Substitutions in a minibinder against a Roadblock/LAMTOR2 domain protein

The surface this binder covers is a largely helical face, where alanines and leucines lie among charged side chains, together with a neighboring loop. It belongs to a Roadblock/LAMTOR2 domain-containing protein from a Thiotrichaceae bacterium. All structures and binding outcomes here are computed, and none has been checked by experiment.

Target sequence: MDVTSEIVDKVTHQHHGQRAPDEVIAQILSALNGLKNDSDDIVAAIVTSSDGLPWAQVLPDNFDVKRFSAMSSAILALSITMAREAGRGDTKNLMVEADNGNIYVLQAGPTLLLTVFTKATTNMGLTLAHTRGAAEQIDQIKINYDATQS

Starting binder sequence: MTGAELLRRSILTHIAMVEAEGGLSPEAEKKLAKLKSLAAMNFTDKDVPKIAVEMVKTYDEILDELKKQ

Folding the sequences together gives this model.
Amino acid sequence: MDVTSEIVDKVTHQHHGQRAPDEVIAQILSALNGLKNDSDDIVAAIVTSSDGLPWAQVLPDNFDVKRFSAMSSAILALSITMAREAGRGDTKNLMVEADNGNIYVLQAGPTLLLTVFTKATTNMGLTLAHTRGAAEQIDQIKINYDATQS
Amino acid sequence: MTGAELLRRSILTHIAMVEAEGGLSPEAEKKLAKLKSLAAMNFTDKDVPKIAVEMVKTYDEILDELKKQ
């Protein structure tokens, strides 16, 4: 083992110091389950840190969450760059509309992301509204927890 | 946070996720080294499109290697 690997591991653990405590994970899972129950169109939902570390998820068993966590953070980084260069300001959310469903990437406050995968739907506006509500709920969970730690 | 700052943090996080797997094949280790080289680059917002694509491709290749194990 070289010392450089241990230093990288230590920096990585400090970065992962934004991991959710068990009680925050449980509340976020409840929010994700509520979202999925309220909308039949939602196939999967993932909450990560803004840099892609998974915090909570509701997925089918065969869903490759690791592949999508990297893609979500990369496309968000690109979207932030594009919005800023075009003078549009901060990115609020991203939507990929496809033939067999949609992908929504929403910021849940400054530190978390909510990524939702849907089937095709006739009411995309309602599904997006439910997703925004869940992102706001998740942000509030984090805010409330952070307040108890001060 | 700029897009470049977020992308760099994401690359570092995904490196940590791969290292947590342990028992990497030589091919997976080679791909991990590529991912580490991306994290070490002094890239800026103008580079984000190129680096984001490279990061995703490299990570996908690592996941494919892990499935072979």

The 69-residue binder meets the target mainly through its first and third helices. Substitutions are always in the binder, and each candidate is built on the running best and compared with it.

Val18→Thr changes a first-helix residue with no stable target contact. Does it make the binder stick better?

Prediction: Yes, binding improves, and this becomes the running best. Thr18 makes no stable contact either. Binder Ala52 now rests on target Leu78, but the contacts offer no clear explanation for the gain.

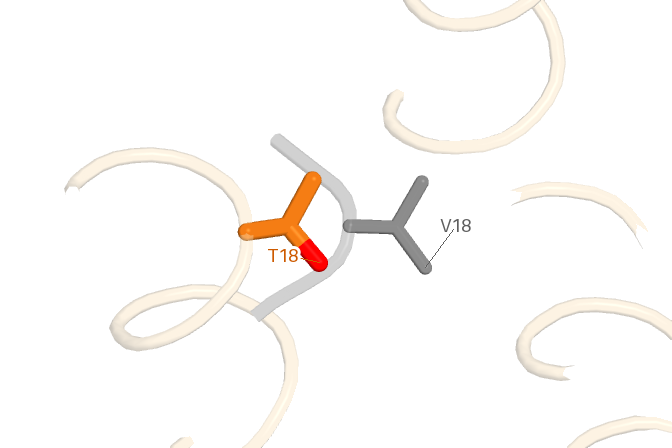
Val18→Thr, with no target residue near enough to draw; close-ups show old side chains in gray, new ones in orange and target residues in blue. Each close-up shows one of several predicted models, with close polar atoms joined by dashes; the discussion ignores those that don't recur across predictions.

His14, in the first helix, hydrogen-bonds to target Ser69 and lies against Ala70. Should His14→Tyr go into affinity maturation?

Prediction: No, it seems to undermine binding. Tyrosine stays against target Ala70 and hydrogen-bonds to Ser73 and the backbone of Ser69 and Ala70. Binder Ser10, however, loses its bond to target Ser73, so the larger ring may disrupt an existing polar arrangement.

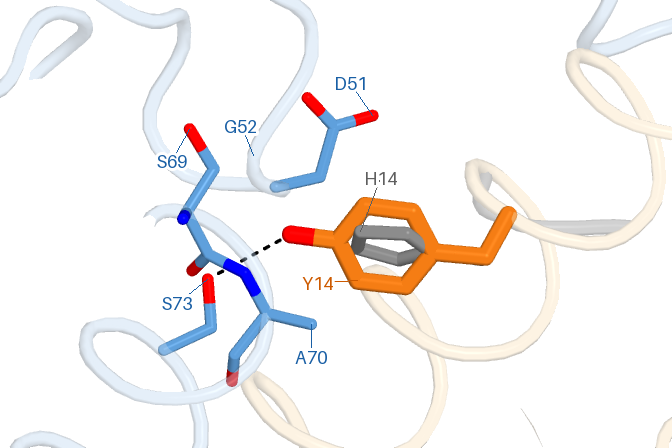
His14→Tyr with target Asp51, Gly52, Ser69, Ala70 and Ser73.

Arg9, in the first helix, only grazes target His15 and Asp51. Up, down or flat: how does Arg9→Met affect binding?

Prediction: Down. Methionine merely brushes target Asp51, and some third-helix packing on Ala77 and Leu78 disappears. Removing a positive charge near the aspartate may cost some attraction.

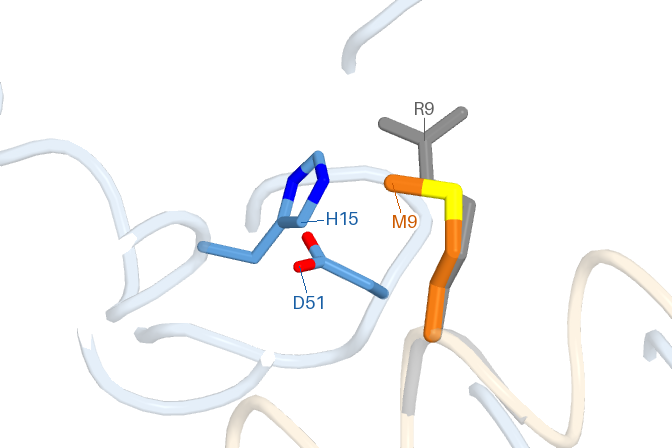
Arg9→Met with target His15 and Asp51.

Gly3, early in the first helix, lightly touches target Ala77, Ile80 and Thr81. Does Gly3→Met hurt or help?

Prediction: It hurts badly. No reliable bound arrangement emerges. The helix probably passes too close to the target here to admit a long side chain.

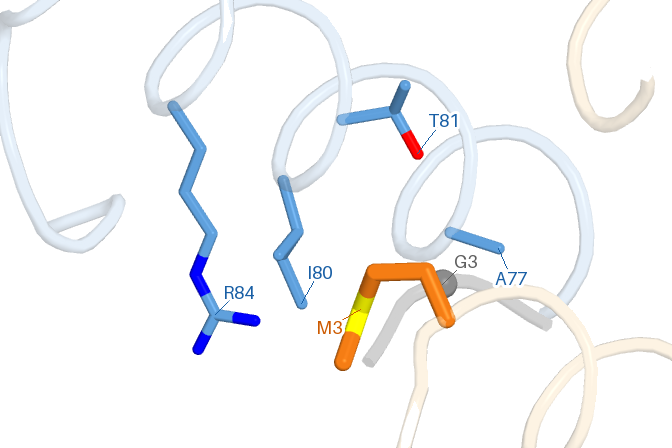
Gly3→Met with target Ala77, Ile80, Thr81 and Arg84.

Leu63, in the third helix, rests against target Lys66 and Arg67. Should Leu63→Lys be avoided?

Prediction: Yes, binding drops. The lysine forms a salt bridge with target Asp64, but binder Lys67 loses its own bridge to that residue. One ion pair thus replaces another, while the leucine's packing, probably on the hydrocarbon stems of the two basic residues, is lost.

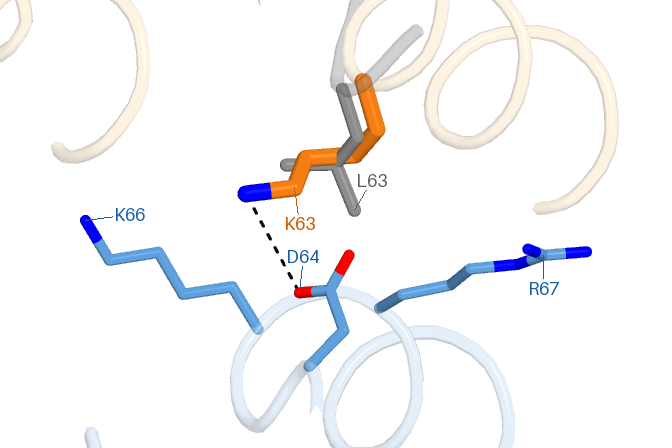
Leu63→Lys with target Asp64, Lys66 and Arg67.

Leu7, in the first helix, makes only glancing contact with target Ala77. Does Leu7→Phe give a tighter hold?

Prediction: No, binding becomes much worse, and the binder cannot be placed with confidence. A rigid aromatic ring may be too bulky here; light contact need not mean spare room.

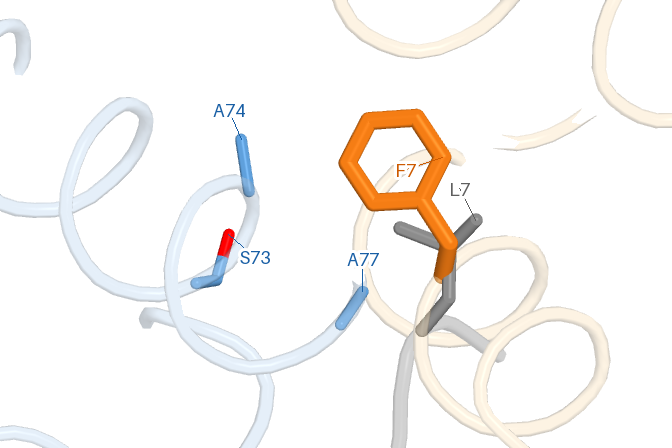
Leu7→Phe with target Ser73, Ala74 and Ala77.

Tyr59, in the third helix, lies against target Lys66 and Ala70. Does Tyr59→Asp belong in affinity maturation?

Prediction: No, it seems to undermine binding severely, leaving no dependable model of the complex. Although aspartate could in principle pair with the lysine, it probably cannot replace the ring's broad packing surface.

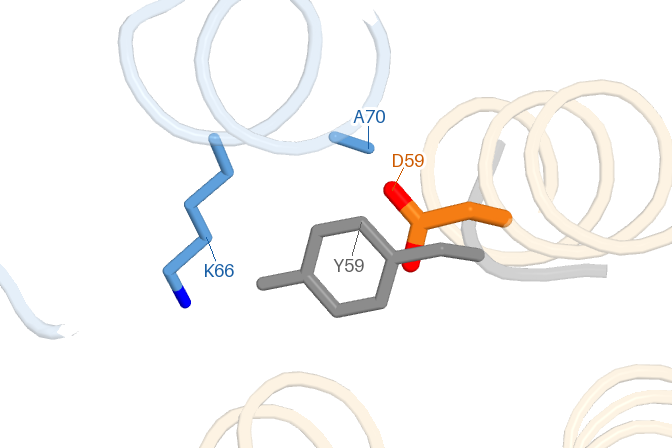
Tyr59→Asp with target Lys66 and Ala70.

Ala4, in the first helix, skims target Thr81, while Ala39, in the second, has no lasting contact. Does Ala4→Leu + Ala39→Leu send binding up, down or leave it flat?

Prediction: Down. Leu4 still only skims target Thr81, and Leu39 reaches Val8, but binder Val48 and Ala52 lose their packing in the Ala77 and Leu78 patch. The added bulk may shift the binder, though neither substitution can be singled out.

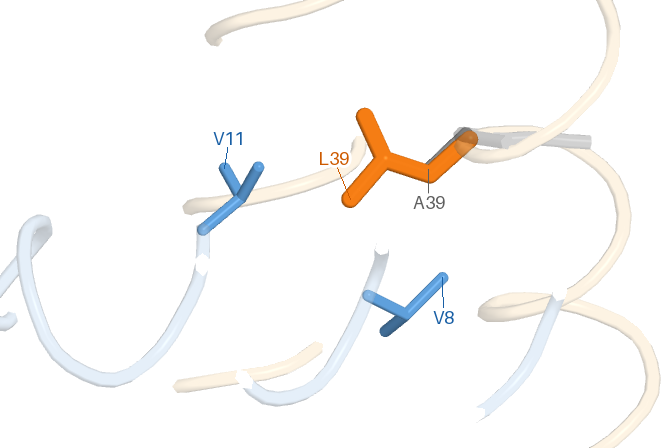
Ala39→Leu with target Val8 and Val11.

Ser10, in the first helix, hydrogen-bonds to target Ser73, while Ser37, in the second, makes no consistent contact. Does Ser10→Lys + Ser37→Glu hurt or help?

Prediction: It hurts greatly, and no credible binding position is found. A long, charged lysine crowded into the interface is the likelier cause, but the glutamate's effect is not separated out.

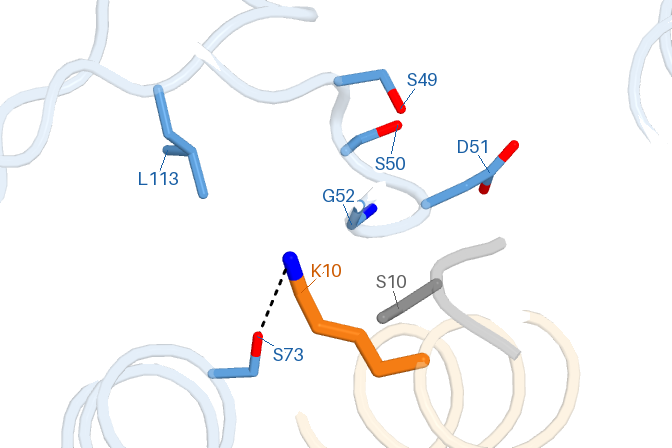
Ser10→Lys with target Ser49, Ser50, Asp51, Gly52, Ser73 and Leu113.

Ser10→Asn replaces the same serine, with its hydrogen bond to target Ser73. Is this a substitution to avoid?

Prediction: Yes, binding falls. Asparagine lies against target Ser73 and bonds to the backbone of Ala70, while binder contacts with Val11, Ala77 and Leu78 are lost. The amide may take up more room than this site comfortably offers.

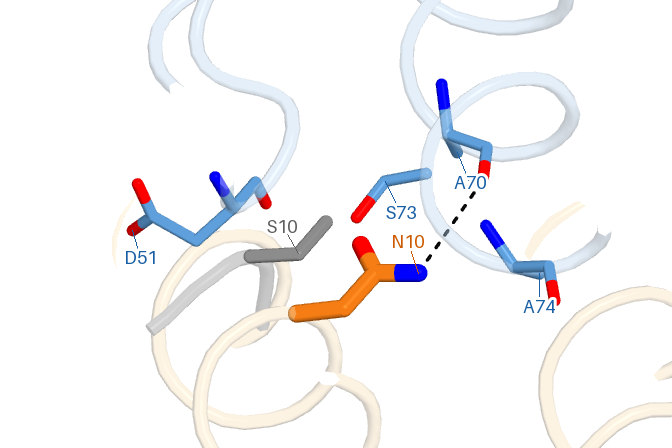
Ser10→Asn with target Asp51, Ala70, Ser73 and Ala74.

Glu21, at the end of the first helix, forms a salt bridge with target Lys66. Does Glu21→Pro make the binder stick better?

Prediction: No, binding stays roughly where it was, and the running best keeps glutamate. Proline has no stable target contact, while binder Met17 now leans on target Lys66. The bridge may be worth little, and a helix end may tolerate proline better than its middle would.

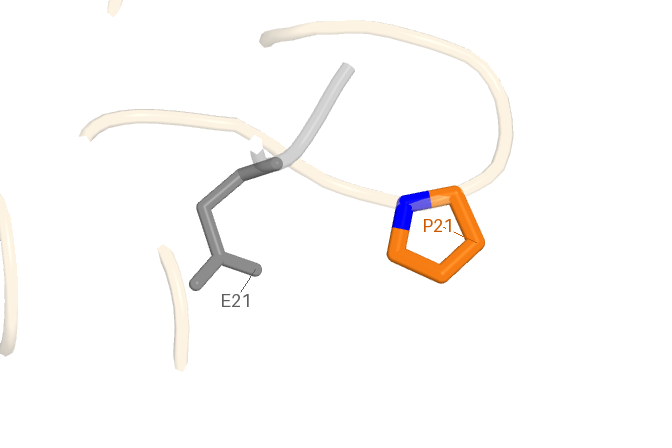
Glu21→Pro, with the old binder overlaid on the new pose and no target residue near enough to draw.

Asp60, in the third helix, forms a salt bridge with target Arg67. Should Asp60→Gly go into affinity maturation?

Prediction: Yes, it seems to boost binding, and the candidate becomes the running best. Glycine hardly touches the arginine, but binder Thr13, His14 and Met17 gain packing on target Asp51, Gly52 and Lys66, respectively. Some packing on Ala77 and Leu78 is lost. Removing the side chain may let the binder settle differently, though similar shifts appear in weaker candidates, so the cause is uncertain.

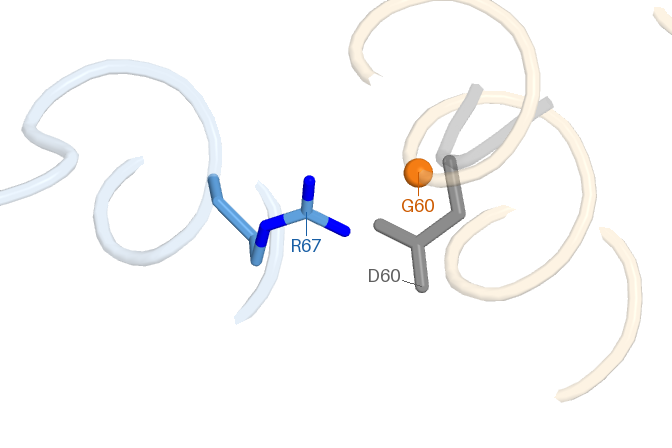
Asp60→Gly with target Arg67.

Leu12, in the first helix, rests on target Val11. Up, down or flat: what does Leu12→Arg do to binding?

Prediction: Flat, so leucine stays. Arginine only brushes target His15. Binder Thr13 loses a hydrogen bond to that histidine, and target Asp9 loses both a salt bridge with binder Lys36 and an unfavorable approach by binder Glu19. These peripheral changes may be minor or may offset one another.

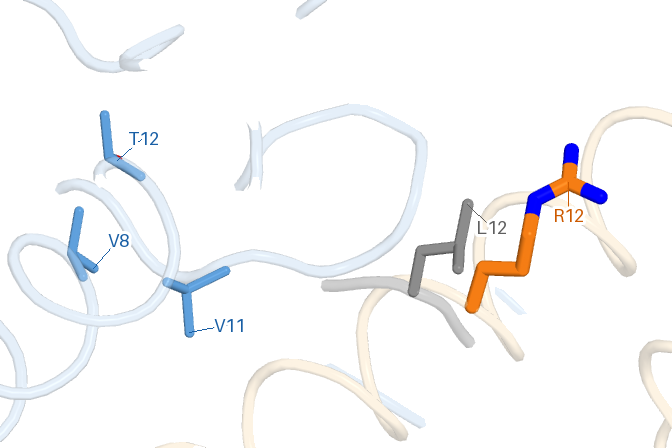
Leu12→Arg with target Val8, Val11 and Thr12.

Lys46, in the third helix, is in faint contact with target Glu85. Does Lys46→Gln hurt or help?

Prediction: Neither, and the running best is unchanged. Glutamine makes no lasting contact, suggesting that the loose pairing of opposite charges contributes little.

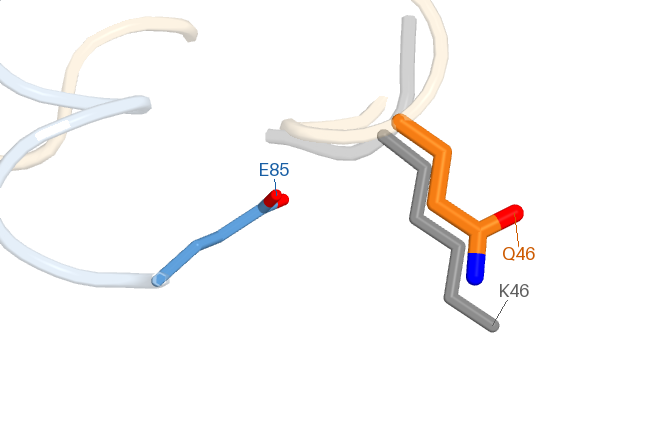
Lys46→Gln with target Glu85.

In the running best, Ser10 sits against target Asp51 and hydrogen-bonds to its backbone and to Ser73. Met55, in the third helix, grazes target Ala70, Ser73 and Ala74. Should Ser10→Thr + Met55→Phe be avoided?

Prediction: No, the pair boosts binding and becomes the running best. Thr10 packs against target Asp51 and Ser73 without the serine's hydrogen bonds, and Phe55 covers Ala70 and Ala74. Compact threonine may fit snugly, and small alanines plausibly leave room for a flat ring, but the credit cannot be divided.

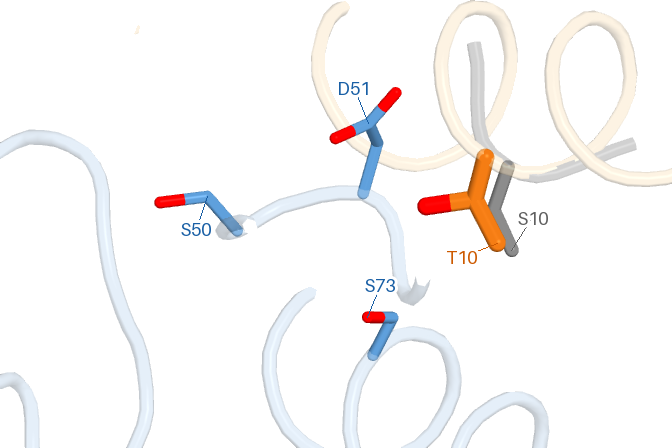
Ser10→Thr with target Ser50, Asp51 and Ser73.

Leu6, in the first helix, nestles against target Ser50, Leu76 and Ala77. Does Leu6→Lys strengthen the binder's hold?

Prediction: No, it makes binding far worse. Lysine bonds to the backbone of target Ser50 and lies along Leu76, Ala77 and Ile80, but binder Thr10 and Thr13 lose their packing and hydrogen bond, respectively, with target Asp51. Placing a charge in this nonpolar patch probably costs more than the new bond repays.

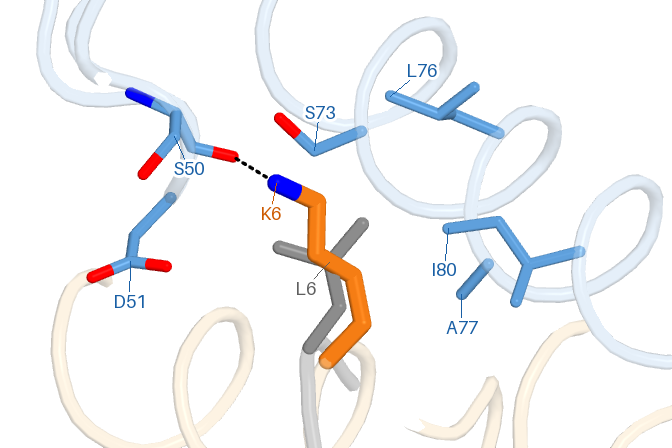
Leu6→Lys with target Ser50, Asp51, Ser73, Leu76, Ala77 and Ile80.

In the first helix, Leu12 touches target Val11, and Met17 spans target Leu53, Pro54 and Lys66. Should Leu12→Met + Met17→His go into affinity maturation?

Prediction: No, it seems to weaken binding sharply. Met12 keeps the contact with target Val11, and binder Thr10 gains a hydrogen bond to target Ser73, but His17 reaches only Leu53. Since position 12 tolerates arginine, losing the flexible, nonpolar Met17 is the likelier cause, although it is not tested alone.

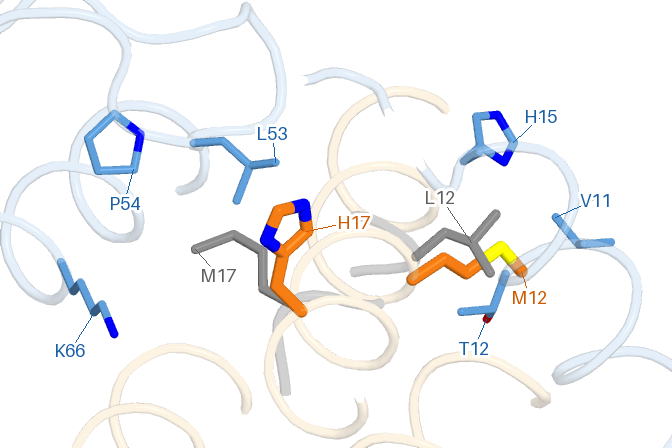
Leu12→Met + Met17→His with target Val11, Thr12, His15, Leu53, Pro54 and Lys66.

The overall best carries Ser10→Thr + Val18→Thr + Met55→Phe + Asp60→Gly. It is predicted to bind far better than the starting design, with a confidently modelled interface.

Final binder sequence: MTGAELLRRTILTHIAMTEAEGGLSPEAEKKLAKLKSLAAMNFTDKDVPKIAVEFVKTYGEILDELKKQ

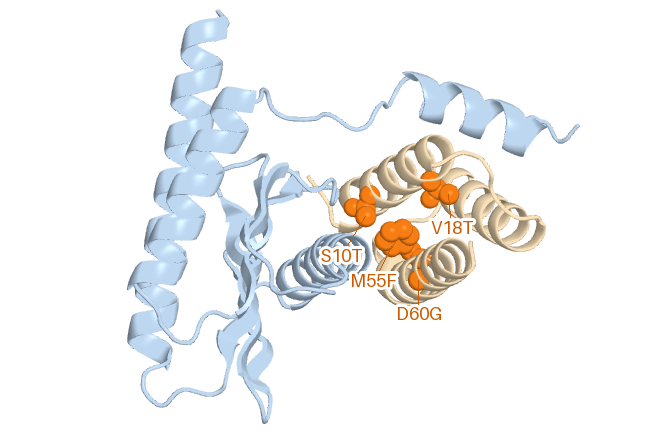
The final complex, with the target in pale blue, the binder in pale orange and side chains that differ from the start as orange spheres.

For this target, the predictions favor close, mostly nonpolar packing from two helices. On the binder's first helix, they favor leucine at 6 against target Leu76 and Ala77, a small hydroxyl-bearing residue at 10 between Asp51 and Ser73, histidine over tyrosine at 14, and probably methionine at 17 across Leu53, Pro54 and Lys66. On the third helix, they favor tyrosine at 59 and leucine at 63 against target Lys66 and its neighbors. Phe55 over the target's alanines is supported only together with Thr10. Thr18 and Gly60 are also favored, for less clear reasons.

The predictions argue against added bulk at binder positions 3 and 7, long or amide side chains at 10, replacing Arg9 with methionine, and charges in place of the packing residues at 6, 59 and 63. Positions 12, 21 and 46 appear more forgiving, and an added hydrogen bond or salt bridge does not by itself signal better predicted binding.